Researcher: The target is Peroxiredoxin-1: MSSGNAKIGHPAPNFKATAVMPDGQFKDISLSDYKGKYVVFFFYPLDFTFVCPTEIIAFSDRAEEFKKINCQVIGASVDSHFCHLAWINTPKKQGGLGPMNIPLVSDPKRTIAQDYGVLKADEGISFRGLFIIDDKGILRQITVNDLPVGRSVDETGSDTIKPDVQKSKEYFSKQK

The starting nanobody, numbered sequentially like the target, is: EVQLVESGGGLVQAGGSLRLSCVASGINVGNALMAWYRQPPGNERDWVATILFDKIAYADSVKGRFTVSRDNAKNTLYLQMNSLEPEDTATYYCWDFANNIWGQGTLVTVSS

A model of the two together, with the target as the first chain:
């Protein structure tokens, strides 16, 4: 049952979605494809946001360490897989991700974010959330984090999500 | 708020042993993805070991000499270092993956 909630000690919600894979190819993947491995599944609000690239790049750079403990890291946002690929193909110095060693899942229908309880429904984006799922598909940890820039900047589009490769950090790092 | 505080570093002779501690607050070490890194003087941080539940992996350079463990009651991650060599001299850091938080580090000096 896709209950629409992720609860520690219970099966993590399954999904099937298109991802951009480390080789740059599009592939439909499901959470259940990763049974037998630990999975770190994390959500970020939007592609081309200045704040998100640093953490996503850090996760990607450590993929080999995670492989040694049989752990797959997977990222997701509401943007299309075409947007993910464009972000990957954008140099880091220009606000891009550069090449990734982890899959990036596309959630344009917001159903994955809703199932994991991280969808901000009135804005159509996800909060930053991180989920550790064990090798039997059981959710073991949930972490919700503020963006690294904090809450010191104003939002740039309060009820509208606008990609901004140079100015995205103000929207998601605002503190209240 | 997540904080990690390392301790247990010091001066030790080659062949000796030390146990480092990383006391955590704001996370539960029993179910966190955590790691030990080290930074030799004048060099970049190197990965030492990673732990997630019952899965532990080590860098090749420390396998068989270093052991990671946890005490969930004290919310503490440990690094037992045996058969220390001068190249193990470094500042040792613990790290929490989910929050991307580092401790302040503890210095280990191995004299020949």
């Amino acid at each position: 049952m896709s209950s629409g909630n992720a609860k520690i000690g219970h099966p993590a919600p399954n999904f099937k979605a298109t991802a951009v894979m480390p080789d740059g190819q599009f592939k439909d993947i499901s959470l259940s494809d990763y049974k037998g491995k630990y999975v770190v599944f994390f959500f970020y609000p939007l592609d081309f946001t200045f704040v998100c690239p640093t953490e996503i790049i850090a996760f990607s750079d450590r993929a080999e360490e995670f492989k040694k403990i049989n752990c797959q890291v997977i990222g997701a946002s509401v943007d299309s897989h075409f947007c993910h690929l464009a972000w990957i193909n954008t140099p880091k110095k220009q606000g891009g991700l550069g090449p990734m060693n982890i899959p990036l899942v596309s959630d344009p229908k917001r159903t994955i974010a809703q199932d994991y309880g991280v969808l901000k429904a009135d804005e159509g984006i996800s909060f930053r959330g991180l989920f550790i799922i064990d090798d039997k598909g059981i959710l073991r940890q949930i972490t919700v984090n503020d963006l690294p820039v904090g809450r010191s900047v104003d939002e740039t589009g309060s009820d509208t999500i606008k990609p901004d490769v140079q100015k995205s950090k103000e929207y998601f790092s605002k503190q209240k | 708020e997540v904080q990690l505080v390392e301790s247990g570093g010091g001066l030790v002779q080659a062949g000796g042993s030390l146990r480092l501690s990383c006391v955590a607050s704001g996370i539960n070490v029993g179910n966190a993805l955590m790691a030990w890194y080290r930074q030799p003087p004048g060099n970049e941080r190197d990965w030492v070991a990673t732990i997630l539940f019952d899965k532990i992996a080590y860098a090749d350079s420390v396998k068989g000499r270093f052991t990671v463990s946890r005490d969930n009651a004290k919310n503490t991650l440990y690094l037992q270092m045996n058969s220390l060599e001068p190249e193990d001299t470094a500042t040792y850091y613990c790290w929490d993956f989910a929050n991307n938080i580092w401790g302040q580090g503890t210095l280990v000096t191995v004299s020949s």

Modeller: All structures and binding effects here are predicted, not measured.

Researcher: What do the nanobody edits Leu33 to Phe, Lys55 to Arg and Ala98 to Ser do? On the target, Leu33 touches Phe66, Lys55 meets Tyr38 and Ile69, and Ala98 meets Leu130 and Thr143.

Modeller: The variant is computed to be favorable and becomes the parent. In a shifted pose, Phe33 adds target Val40 and Ile132, Arg55 adds a salt bridge to Asp135 and a hydrogen bond to the Asn70 backbone, and Ser98 hydrogen-bonds to Gln141. Fuller packing and polar pairing may both contribute.

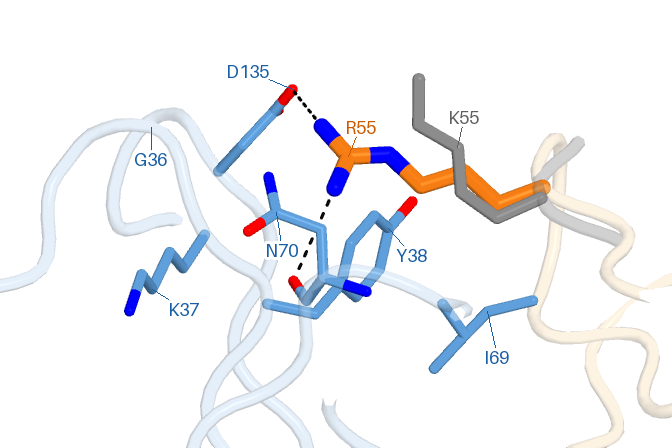
Lys55 to Arg near target Tyr38, Asn70 and Asp135, with the old side chain gray, the new orange and target residues blue. Here and below, any dashes link polar atoms that lie close in one sampled model; a bond that most other predictions lack is treated as absent in the text.

Researcher: And Thr50 to Leu, Asp54 to Val and Trp95 to Glu? Thr50 touches target Ile69, Asp54 hydrogen-bonds to Tyr38, and Trp95 lies against Arg62.

Modeller: These are computed to be unfavorable. Leu50 adds target Glu65 and Glu95 pairs with Arg62, but Val54 has no steady partner. The salt bridge may not repay the lost hydrogen bond and aromatic packing.

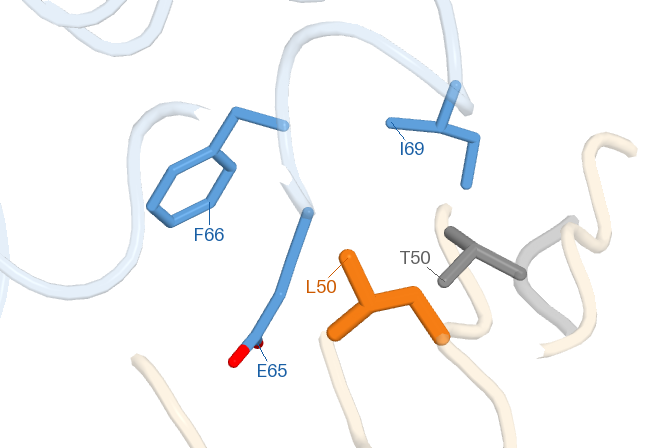
Thr50 to Leu beside target Glu65, Phe66 and Ile69.

Researcher: What about Phe33 to Met, Thr50 to Arg and Phe53 to Tyr? Phe33 covers target Val40, Phe66 and Ile132, Thr50 meets Ile69, and Phe53 meets Tyr38 and Arg140.

Modeller: The effect is computed to be strongly unfavorable. No reliable pose emerges, so a charge fitting poorly beside target Ile69 is only a guess.

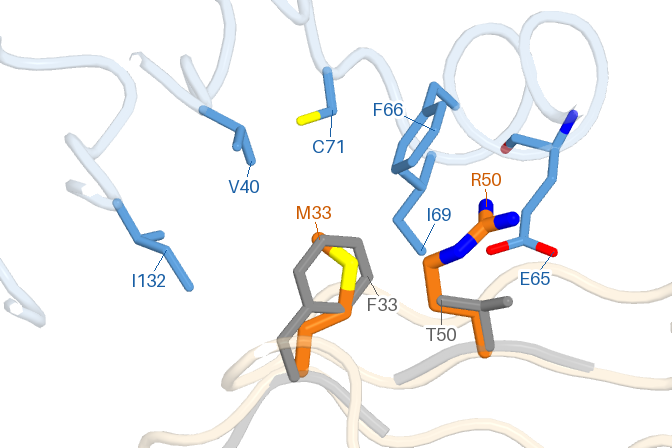
Phe33 to Met and Thr50 to Arg, overlaid on the parent's pose near target Phe66 and Ile69.

Researcher: Suppose Phe33 to Tyr, Arg55 to Ile and Ile56 to Phe? Phe33 occupies that hydrophobic patch, Arg55 pairs with target Asp135, and Ile56 grazes Ile69.

Modeller: This too is computed to be strongly unfavorable, with no dependable pose. Isoleucine cannot keep the salt bridge, though either aromatic edit could also matter.

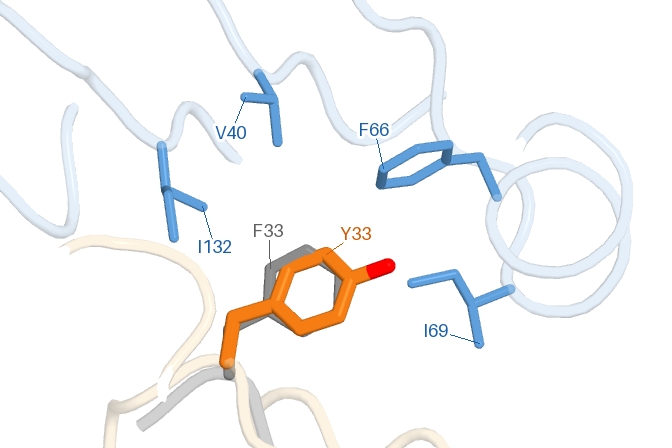
Phe33 to Tyr among target Val40, Phe66, Ile69 and Ile132.

Researcher: How about Phe33 to Leu and Ala57 to Ser? Phe33 spans target Val40, Phe66 and Ile132, while Ala57 touches Lys68 and Ile69.

Modeller: The pair is computed to be unfavorable. Leu33 keeps only target Phe66 and Ser57 only Lys68, which loses its salt bridge to nanobody Asp60. Thinner hydrophobic packing is a likely cost.

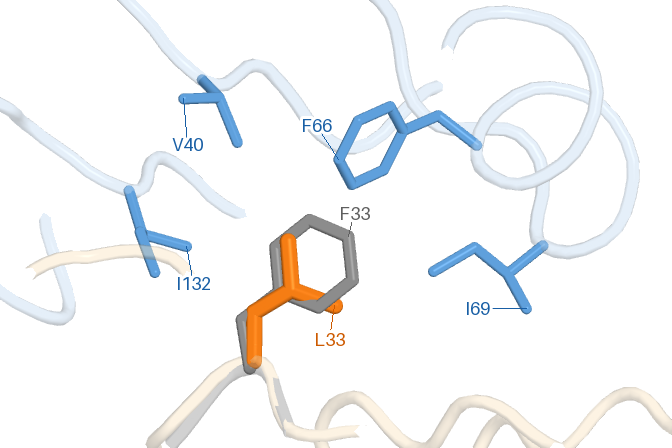
Phe33 to Leu near target Val40, Phe66 and Ile132, with the parent overlaid on the new pose.

Researcher: And Ala57 to Gly, Phe97 to Leu and Ser98 to Ala? Ala57 meets target Lys68 and Ile69, Phe97 contacts Val40, Phe59, Phe66 and Leu130, and Ser98 bonds to Gln141.

Modeller: They are computed to be about neutral, so the parent stays. Leu97 keeps the same partners, while Gly57 and Ala98 only brush the target. Neither the ring at 97 nor the hydroxyl at 98 appears essential.

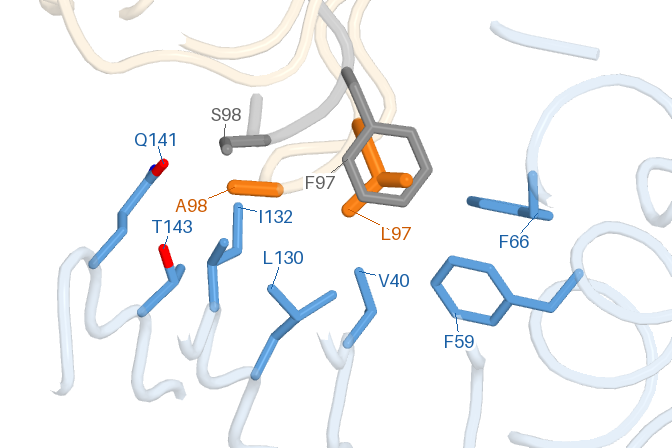
Phe97 to Leu and Ser98 to Ala near target Phe59, Phe66, Leu130 and Gln141.

Researcher: What of Arg55 to Leu, Ala57 to Ser and Ser98 to Ala? The old residues' target partners include Asp135, Lys68 and Gln141, respectively.

Modeller: That combination is computed to be strongly unfavorable, and its placement is uncertain. The latter two edits each appeared in variants that kept a pose, so suspicion falls on losing Arg55.

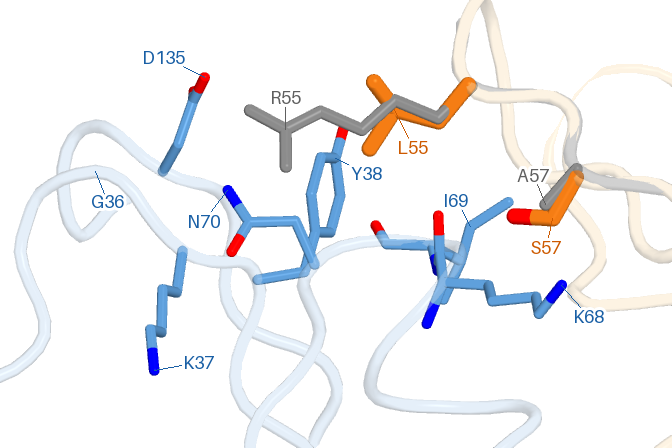
Arg55 to Leu and Ala57 to Ser, overlaid on the parent's pose near target Tyr38, Lys68 and Asp135.

Researcher: Consider Ala57 to Tyr and Ser98 to Leu. Ala57 rests on target Lys68 and Ile69, and Ser98 bonds to Gln141.

Modeller: Together they are computed to be strongly unfavorable. Added bulk may crowd the interface, but there is no trustworthy pose to show it.

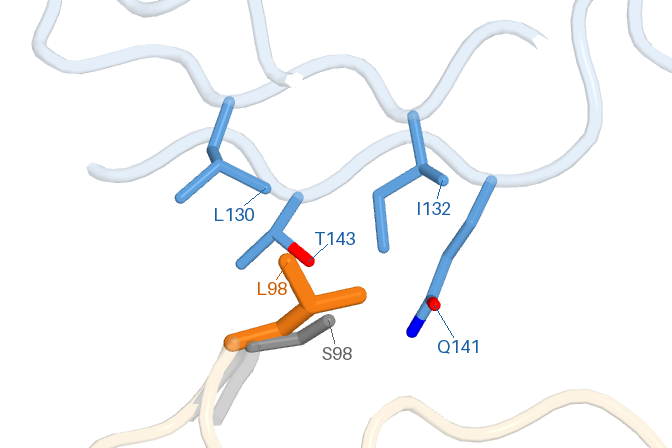
Ser98 to Leu, overlaid on the parent's pose near target Leu130, Ile132 and Gln141.

Researcher: And Phe53 to Met, Asp54 to Ser and Arg55 to Leu? All three old residues contact target Tyr38, with Phe53 also reaching Arg140 and Arg55 reaching Asp135.

Modeller: The result is computed to be strongly unfavorable, without a settled pose. Dismantling this CDR2 loop's grip around target Tyr38 and Asp135 is a plausible cause.

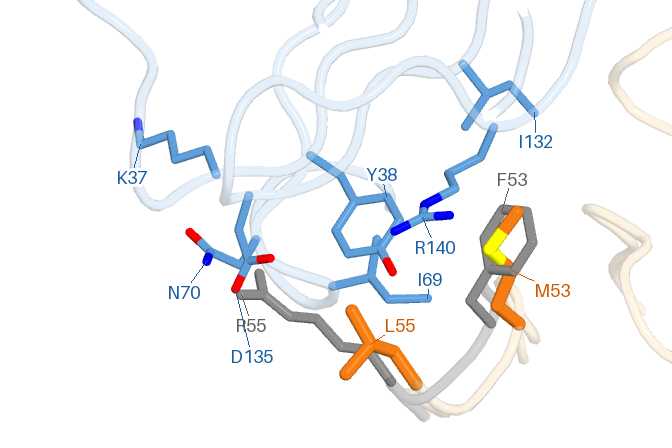
Arg55 to Leu and Phe53 to Met near target Tyr38, Asp135 and Arg140.

Researcher: What happens with Phe33 to Leu, Ile56 to Thr and Ser98 to Phe? Phe33 covers the target's hydrophobic patch, Ile56 skims Ile69, and Ser98 bonds to Gln141.

Modeller: The variant is computed to be strongly unfavorable. Phe98 meets target Leu130 and Ile132 but gives up the Gln141 bond, and Leu33 again retains only Phe66. These contacts do not fully explain so large a penalty.

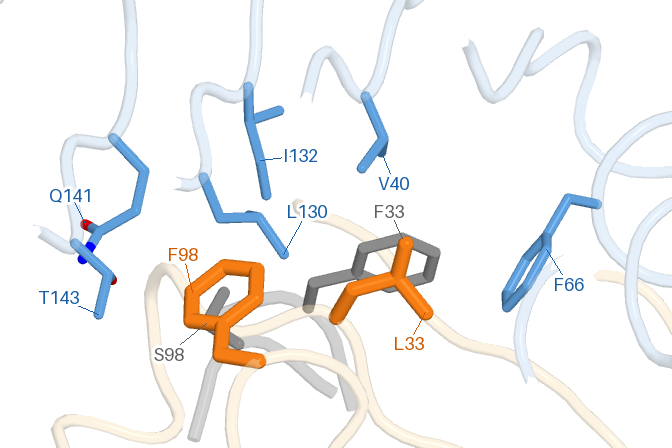
Ser98 to Phe and Phe33 to Leu near target Phe66, Leu130 and Ile132.

Researcher: How about Phe33 to Trp, Leu52 to Trp and Ser98 to Ile? Phe33 and Ser98 have those same partners, and Leu52 touches target Tyr38 and Cys71.

Modeller: This set is computed to be unfavorable. Trp33 adds target Ile69 and Cys71, Trp52 meets Tyr38 and Ile69, and Ile98 rests against Ile132 and Gln141. Nanobody Arg55 loses target Ile69 and Asn70, suggesting that larger side chains displace useful neighbors.

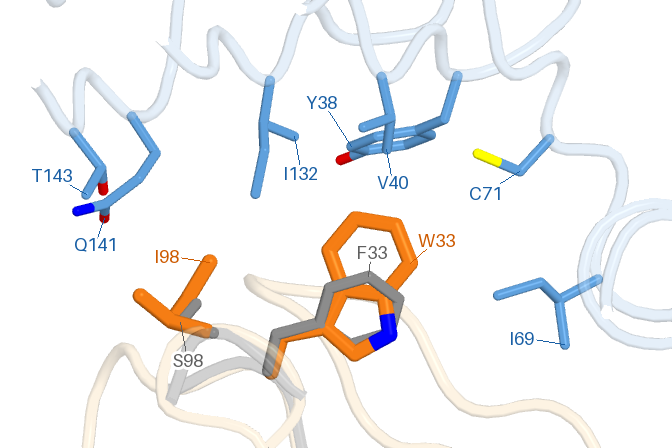
Phe33 to Trp and Ser98 to Ile near target Cys71, Ile132 and Gln141, with the parent overlaid on the new pose.

Researcher: And Asn31 to Thr, Ala57 to Asp and Phe97 to Leu? Asn31 grazes target Gln141, Ala57 meets Lys68 and Ile69, and Phe97 contacts Val40, Phe59, Phe66 and Leu130.

Modeller: These are computed to be favorable and carry forward. The pose shifts: Leu97 meets target Phe66 and Ile69, while Thr31 and Asp57 only brush Gln141 and Tyr38, respectively. Nanobody Phe33 trades target Val40 and Phe66 for Tyr38, and nanobody Tyr37 settles against target Glu65. The gain may come from this reseating, with no single edit isolated.

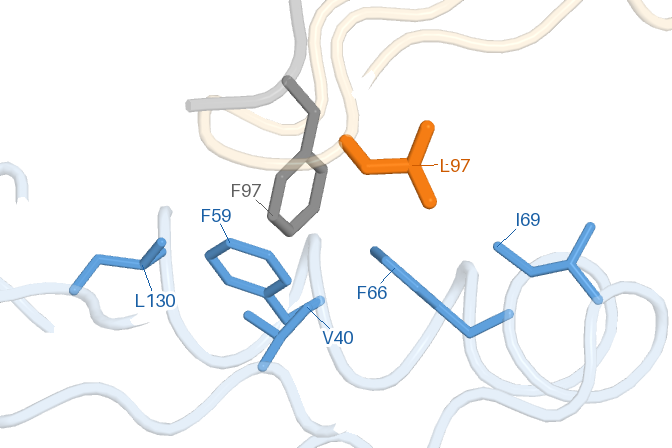
Phe97 to Leu among target Val40, Phe59, Phe66, Ile69 and Leu130.

Researcher: What about Thr31 to His, Arg55 to Leu and Trp95 to Val? Thr31 skims target Gln141, Arg55 now bonds to Tyr38 and Asp135, and Trp95 lies on Glu65 and Phe66.

Modeller: The change is computed to be strongly unfavorable, leaving no credible pose. Losing Arg55 is again suspect, though shrinking Trp95 could contribute.

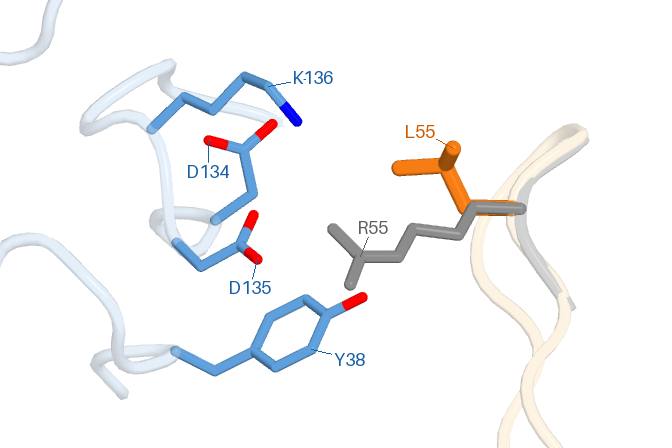
Arg55 to Leu, overlaid on the parent's pose near target Tyr38 and Asp135.

Researcher: Suppose Leu52 to Asp and Asn100 to Met? Leu52 leans on target Arg140, while Asn100 touches Phe59 and hydrogen-bonds to the Ala58 backbone.

Modeller: That pair is computed to be strongly unfavorable. Asp52 forms a salt bridge with target Arg140, and Met100 spreads over Ala58, Phe59, Arg62 and Phe66. But the pose moves, separating nanobody Phe53 from target Arg140 and breaking the bond from Arg55 to target Tyr38. Those losses, and perhaps the cost of burying a charge, may outweigh the gains.

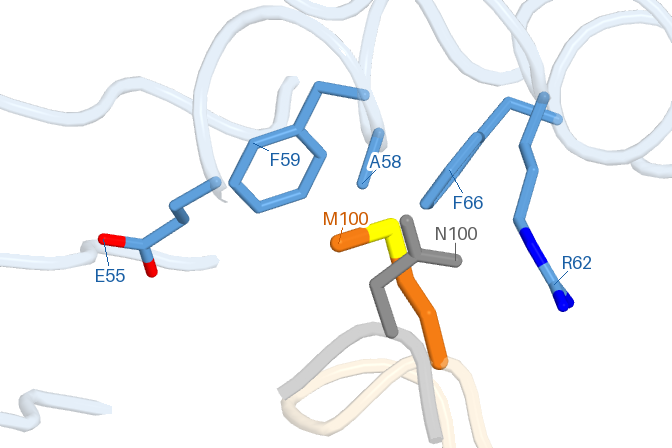
Asn100 to Met near target Ala58, Phe59, Arg62 and Phe66.

Researcher: And Ala32 to Thr with Phe53 to Arg? Ala32 grazes target Gln141, and Phe53 lies against Arg140.

Modeller: This is computed to be favorable and becomes the parent. Thr32 still only grazes target Gln141, while Arg53 hydrogen-bonds to the Arg140 backbone. That bond may help despite the like charges, although the edits are not separated.

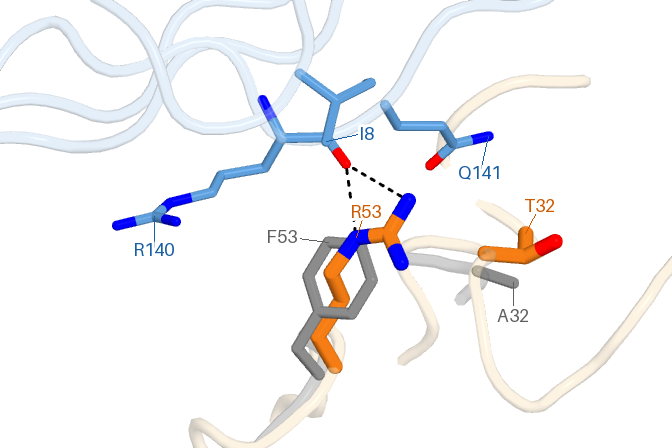
Phe53 to Arg and Ala32 to Thr near target Ile8, Arg140 and Gln141.

Researcher: Which design is best overall?

Modeller: That last variant, computed to be far more favorable than the start, with a confidently predicted interface: EVQLVESGGGLVQAGGSLRLSCVASGINVGTTFMAWYRQPPGNERDWVATILRDRIDYADSVKGRFTVSRDNAKNTLYLQMNSLEPEDTATYYCWDLSNNIWGQGTLVTVSS

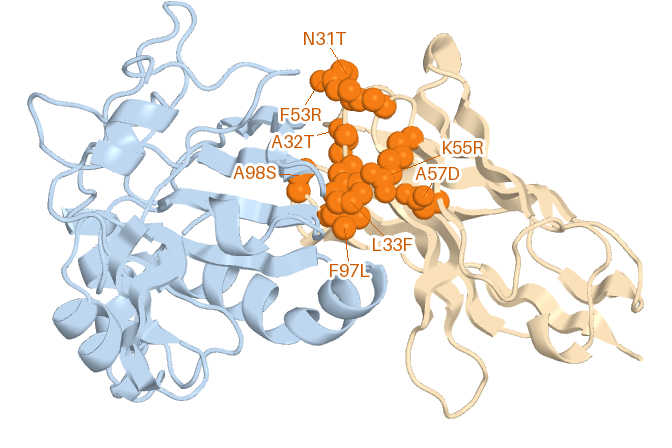
The final complex, with the target pale blue, the nanobody pale orange and side chains that differ from the start as orange spheres.

Researcher: What does this target want from a binder?

Modeller: The predictions favor a hydrophobic center: nanobody Phe33 against target Tyr38, Ile69 and Ile132, Leu52 against Tyr38 and Arg140, and Trp95 and Leu97 against Phe66. Around it, they favor polar partners: Arg55 for target Asp135 and Tyr38, Arg53 for the Arg140 backbone, Asn100 for the Ala58 backbone, and a small residue at 98 near Gln141.

They disfavor hydrophobic replacements for Arg55, bulk at 98, the alternatives tried for Phe33, and new salt bridges that sacrifice existing packing. Because every variant combines edits, each preference remains an inference.